Student: Which surface does this nanobody cover on its target, a bacterial DUF1643 domain-containing protein?

Target sequence: MKSSAIFSEDRQYRYLLEREWDSTRPNVLFICMNPSIANETENDPTATRCINFAKSWGFGSLSMMNLYAYIDTYQKNMWNDDVDPVGVDNDIKIIEVAKKSDKVVVAWGNNVFHHRAKELFNKLSKENIELWCFKINKSGMPAHPLYQKGDTVLIKYEIT

Starting nanobody: EVQLVESGGGLVQPGGSLRLSCAASGSDFVIIKMAWYRQAPGKGRELVAGINFLGSIKYADSVKGRFTISRDNAKNTLYLQMNSLRPEDTAVYYCAFRLRSSVTRKLYTYWGQGTLVTVSS

Tutor: A patch of helices and loops. The target offers greasy Y68, M78, W79, P85 and F113, an acidic run including D81, D82 and D84, and a helical stretch with H115, R116 and E119. Numbering runs sequentially along each chain, with no antibody scheme. Every structure and binding outcome here is computed, not measured. Each round makes swaps in the reference, the best design so far.

Student: Do I32Y in CDR1, F53I in CDR2 and S102L in CDR3 together improve binding?

Tutor: No, the prediction is a regression. Y32 keeps the contact with target P85 and adds V86, while I53 has the same partners as the phenylalanine. L102 touches target E119 but cannot hydrogen-bond to it as serine does. Binder R100 also loses its salt bridge to target D84, which may matter, but no single swap can be blamed.

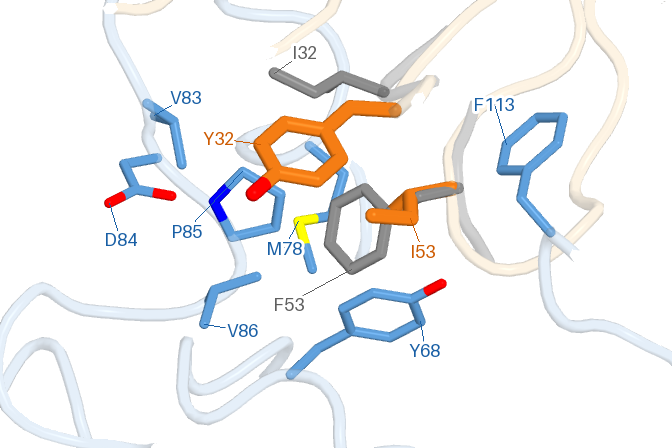
F53I and I32Y near target Y68, M78, P85, V86 and F113, with old side chains gray, new ones orange and target residues blue. Here and below, any dashes link polar atoms that lie close in one sampled model; some don't hold up in repeat predictions, and the text doesn't count them.

Student: Is it correct to say that V30Y with M34L, both in CDR1, outperforms the reference?

Tutor: No, predicted performance is on par. V30 rests against target R116; tyrosine also reaches V86, H115 and E119 and hydrogen-bonds to D84. Binder L34 meets target F113 as methionine does. The extra contacts bring no evident gain.

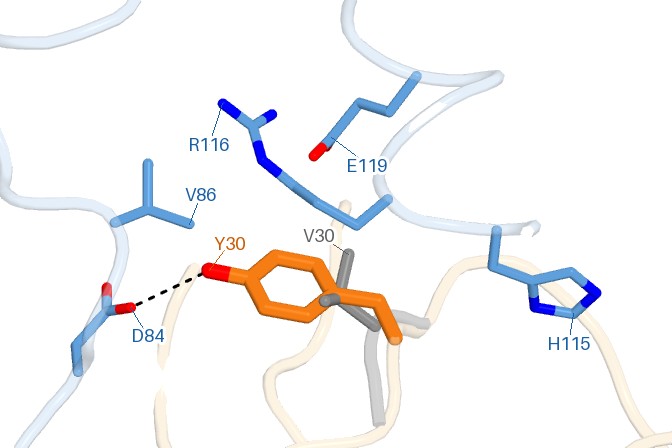
V30Y beside target D84, V86, H115, R116 and E119.

Student: Verdict on R98A, in CDR3?

Tutor: Neutral, as modelled. Alanine still touches target D81 but gives up arginine's hydrogen bond to its backbone. Elsewhere, binder K33 loses a hydrogen bond to target W79 and framework R71 gains one to target N111. The arginine seems dispensable here.

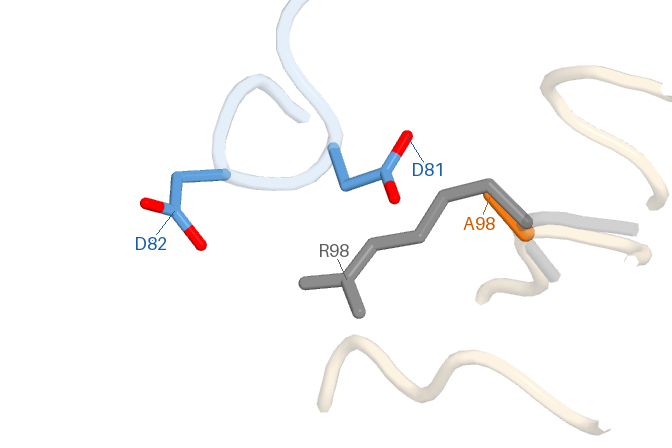
R98A beside target D81 and D82.

Student: Where does S102P in CDR3 belong: stronger binder, weaker binder or no change?

Tutor: No predicted change. Proline drops serine's hydrogen bond to target E119 and only grazes that residue, while binder R71 gains a bond to the target's N111 backbone. The serine's bond is apparently either minor or easily offset.

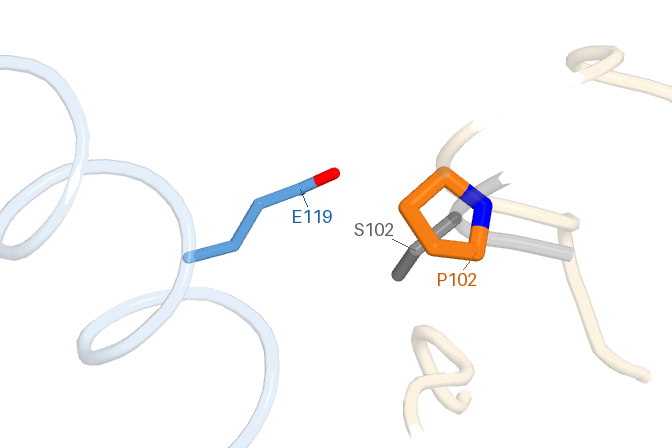
S102P beside target E119.

Student: Are G26L and I31R, in CDR1, likely to make the binder stickier?

Tutor: No, it is expected to be less sticky. G26 skims target H115, and leucine finds no lasting partner. R31 still lies against target F113, as isoleucine does. A charge may suit that ring less well here, or the loop may need glycine's flexibility; the pair leaves this open.

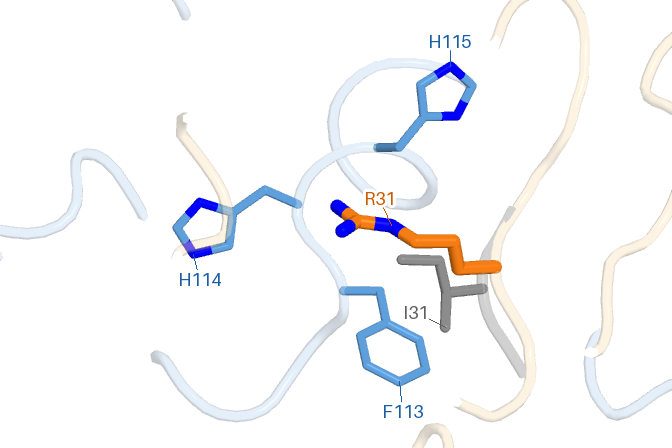
I31R near target F113, H114 and H115.

Student: Is binding worse or better with M34F in CDR1 and L54Q in CDR2?

Tutor: Far worse, by prediction. Binder F34 keeps methionine's contact with target F113. L54 nestles against target N34 and M78, whereas glutamine moves to target M33 and bonds through its backbone to N111. Binder F53 loses M78 too, though S56 picks it up. Disturbed hydrophobic packing is a plausible cause, but so is the added bulk at binder position 34.

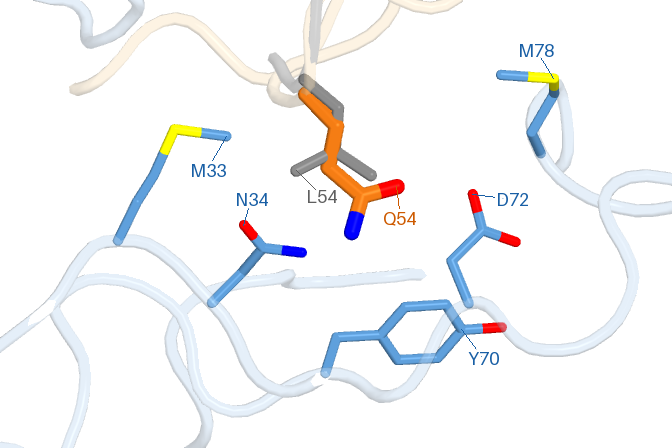
L54Q among target M33, N34, Y70, D72 and M78.

Student: Does V30N, in CDR1, improve binding?

Tutor: Yes, a predicted improvement. Asparagine keeps valine's contact with target R116 and adds hydrogen bonds to the R116 backbone and to E119. A compact amide probably suits this charged spot better than valine, which cannot form side-chain hydrogen bonds. N30 enters the reference.

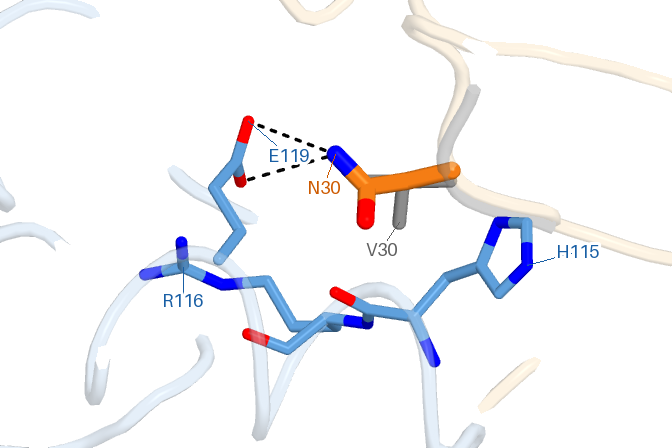
V30N beside target H115, R116 and E119.

Student: Does I32V, in CDR1, outperform the reference?

Tutor: No, it is modelled as on par. Both side chains sit against target P85, so isoleucine's extra carbon seems to add little. The reference keeps I32.

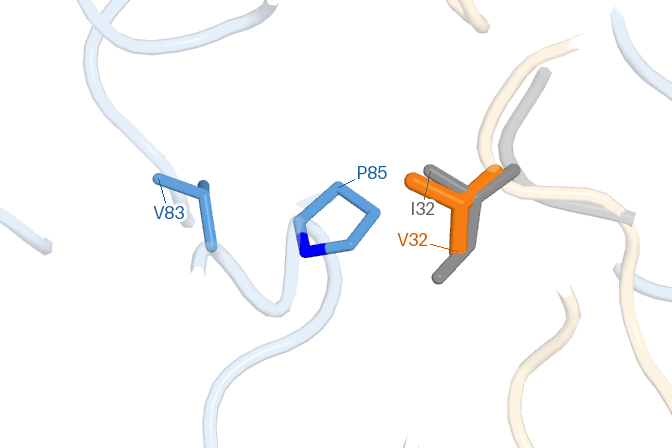
I32V beside target V83 and P85.

Student: Verdict on N52T in CDR2 with S102T in CDR3?

Tutor: Predicted to be beneficial. T52 keeps asparagine's contact with target W79, and T102 touches target E119 without serine's hydrogen bond. Around them, binder K33 gains a bond to the target's M78 backbone, framework N73 pairs backbones with target H114, and binder R100 gains a salt bridge to E119. Binder F29 and N30 lose backbone-involving bonds to target H115 and R116, respectively. The benefit may lie in this resettling, and neither threonine can take sole credit. Both carry forward.

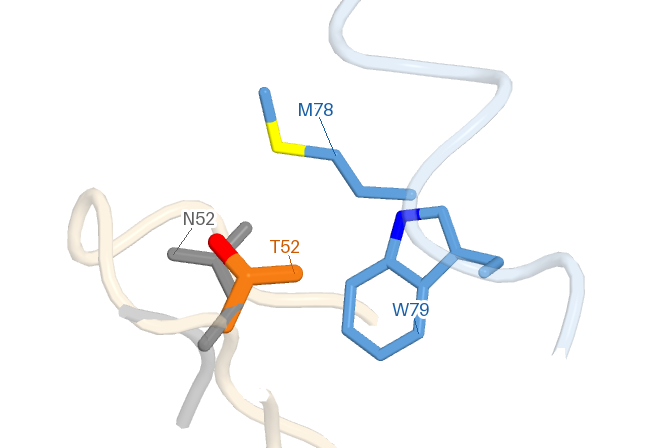
N52T beside target M78 and W79.

Student: Stronger, weaker or no change for I32V in CDR1 with F53V and K58R in CDR2?

Tutor: A stronger binder, as computed. V32 stays on target P85, and R58 stays on W79. V53 keeps target Y68, P85 and F113 but releases M78. Binder T52 now meets M78, and L54 gains target Y68 and Y70, although framework R71 and N73 lose hydrogen bonds. Perhaps the smaller residue at 53 lets its neighbours settle in, but the swaps are not separated. All three join the reference.

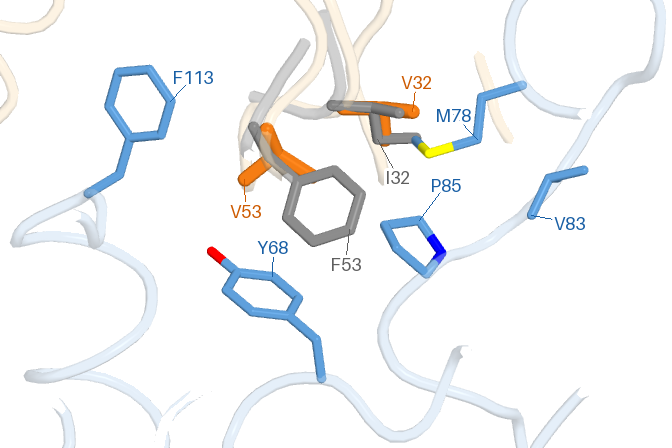
F53V and I32V near target Y68, M78, V83, P85 and F113.

Student: Is L107V, in CDR3, likely to make it stickier?

Tutor: No, the prediction is less sticky. Leucine lies along target D82, V83 and D84, while valine only brushes D82. Binder R100 and T102 also lose touch with target V86 and E119, respectively. Leucine's reach probably helps seat CDR3 against this loop.

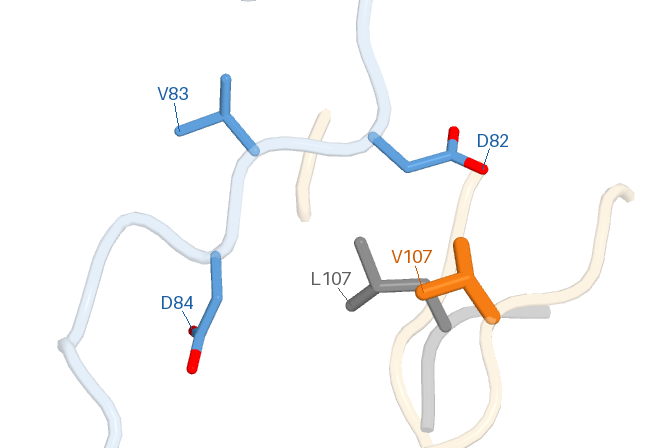
L107V beside target D82, V83 and D84.

Student: Worse or better with R105H, in CDR3?

Tutor: Neither; predicted binding is unchanged. Arginine leans on target V88, while histidine makes only glancing contact with V88 and D84. Binder L54 also slips off target Q75. The V88 contact seems to contribute little.

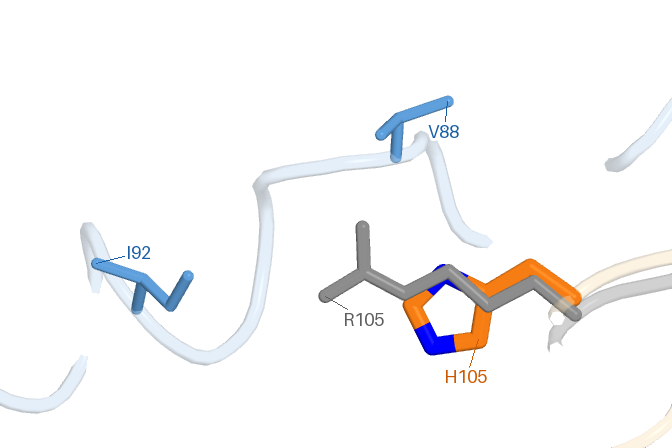
R105H near target V88 and I92.

Student: Do L54P and R58N, both in CDR2, improve binding?

Tutor: No, a large regression is predicted. L54 fills a pocket lined by target N34, Y68, Y70, Q75 and M78. Proline keeps N34 and Q75, adds M33 and a backbone bond to N111, but leaves both tyrosines and M78. N58 still touches target W79, though binder S56 loses its hydrogen bond there. A poorly filled pocket is a likely cause, with R58N possibly contributing.

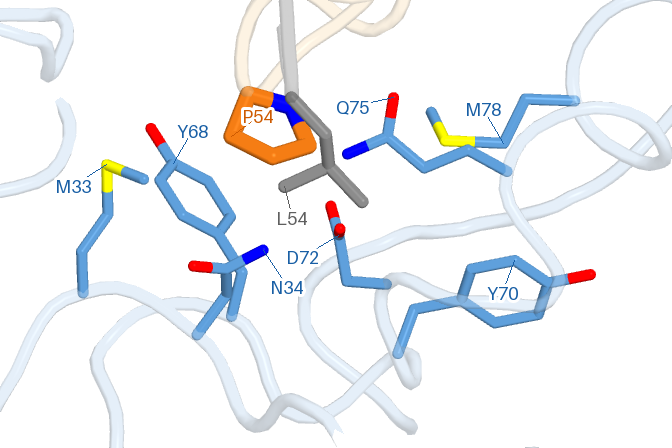
L54P among target M33, N34, Y68, Y70, D72, Q75 and M78.

Student: Does I31L in CDR1, with L54I and R58K in CDR2, outperform the reference?

Tutor: No, it underperforms badly in the predictions. L31 keeps target F113 and K58 keeps W79. I54 holds target Y68, Q75 and M78 but loses N34 and Y70, and CDR3 loosens from target V83 and V86. Isoleucine is as greasy as leucine but branches nearer the backbone, so shape may matter here, although the other swaps could share the blame.

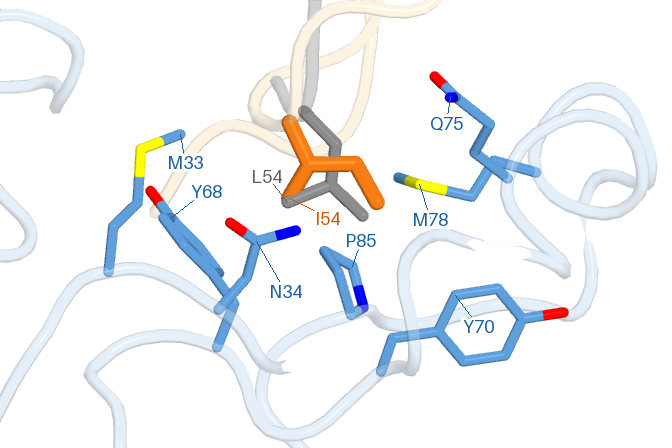
L54I among target N34, Y68, Y70, Q75 and M78.

Student: Verdict on G50Y with L54Q, both in CDR2?

Tutor: Severely detrimental, as modelled. Glycine hardly reaches target W79, whereas tyrosine presses against M78 and W79. Q54 hydrogen-bonds to target N34 and the Y70 backbone but leaves Q75 and M78. The whole binder shifts, and its T52 loses W79. Either tyrosine's bulk or a polar group in the pocket could be unseating it.

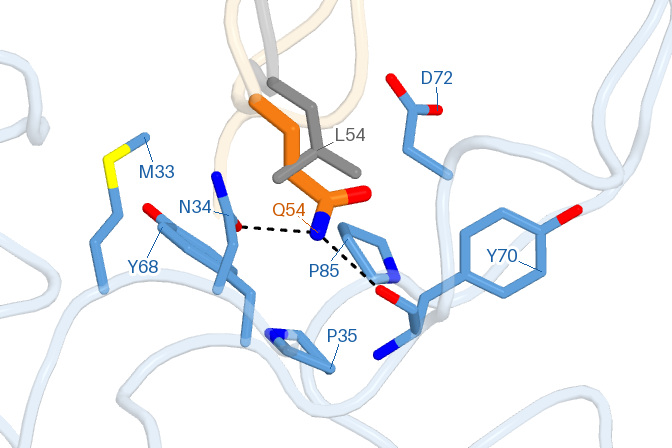
L54Q among target N34, Y68, Y70, D72 and P85.

Student: Which bin for N30Y in CDR1 with L54R and I57F in CDR2: stronger, weaker or no change?

Tutor: A much weaker binder, by prediction. Y30 trades asparagine's hydrogen bond to target E119 for one to D84. R54 forms a salt bridge with target D72 and bonds to N34 and N111, yet abandons Y68, Y70 and M78. F57, like isoleucine, scarcely meets target W79, and binder K33 and S56 lose hydrogen bonds. The new polar contacts seem a poor exchange for leucine's fit, though losing N30 may cost something too.

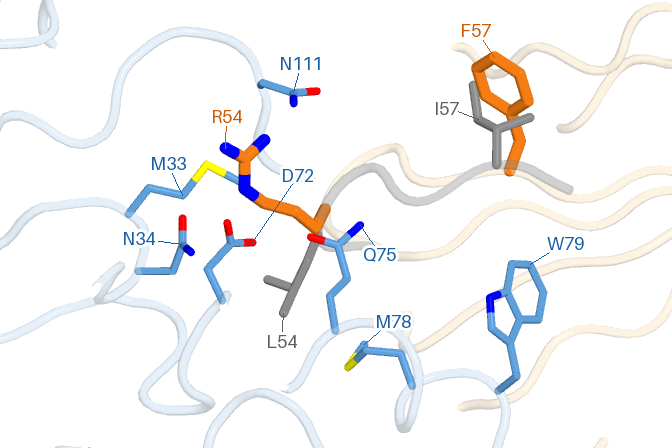
L54R and I57F near target N34, D72, Q75, M78, W79 and N111.

Student: Are G55P and S56I, in CDR2, likely to make it stickier?

Tutor: No, it is expected to be unchanged. Position 55 moves from grazing target Q75 to grazing N111. I56 keeps serine's contacts with target Q75 and W79 without the hydrogen bonds. Binder L54 loses target Y68 and Y70, while K33 gains D81 and R71 bonds to N111. So those tyrosine contacts alone cannot explain the losses seen when leucine is replaced.

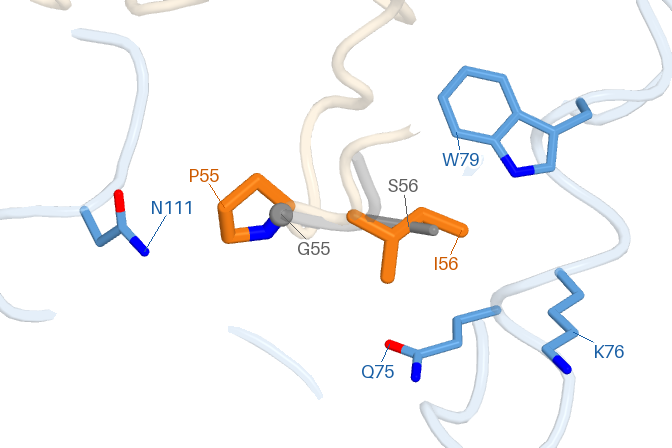
S56I and G55P near target Q75, K76, W79 and N111.

Student: Worse or better with I51V in CDR2 and R105H in CDR3?

Tutor: Neither, as computed. Position 51 is only faintly in touch with target W79 either way, and H105 again loosens arginine's contact with target V88 while skimming D84. Both positions seem peripheral.

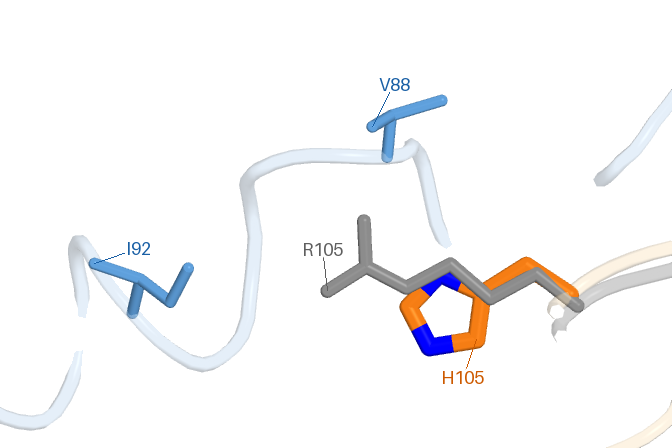
R105H near target V88 and I92.

Student: Which design is best overall?

Tutor: The one carrying V30N, I32V, N52T, F53V, K58R and S102T. It is predicted to bind far better than the start, with a confidently modelled interface.

Final nanobody: EVQLVESGGGLVQPGGSLRLSCAASGSDFNIVKMAWYRQAPGKGRELVAGITVLGSIRYADSVKGRFTISRDNAKNTLYLQMNSLRPEDTAVYYCAFRLRSTVTRKLYTYWGQGTLVTVSS

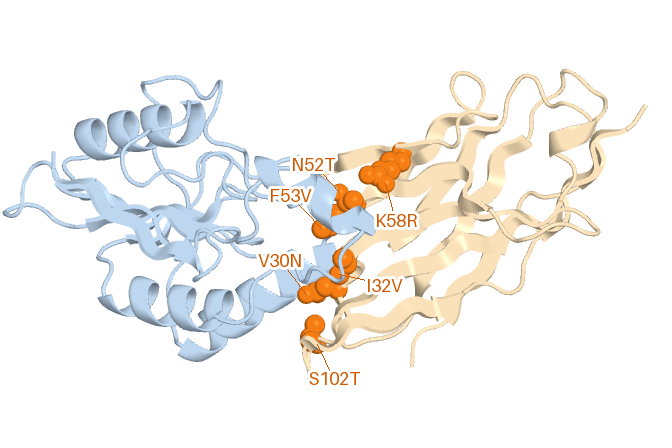
The whole final complex, with the target pale blue, the binder pale orange and side chains that differ from the start as orange spheres.

Student: So what does this target want from a binder?

Tutor: The predictions favor leucine at binder position 54, among target N34, Y68, Y70, Q75 and M78. Every design replacing it fares far worse, though always with other swaps present. They also favor leucine's reach at 107, along target D82 to D84, and a compact hydrogen-bonding asparagine at 30, facing target R116 and E119. Single swaps support both.

Around these, the best design sets hydrophobic I31, V32, M34 and V53 against target F113, P85 and Y68. Its T52 and R58 flank target W79, T102 meets E119, and R100 pairs with target D84. The evidence for the threonines, V53 and R58 comes only from combinations. Binder positions 51, 55, 56, 98 and 105 tolerate the swaps tried.

The predictions argue against shortening L107, against polar, charged or differently shaped residues at 54, and, less surely, against replacing I31 or adding bulk at 50. Extra hydrogen bonds or a new salt bridge do not by themselves bring a predicted gain when the hydrophobic fit suffers.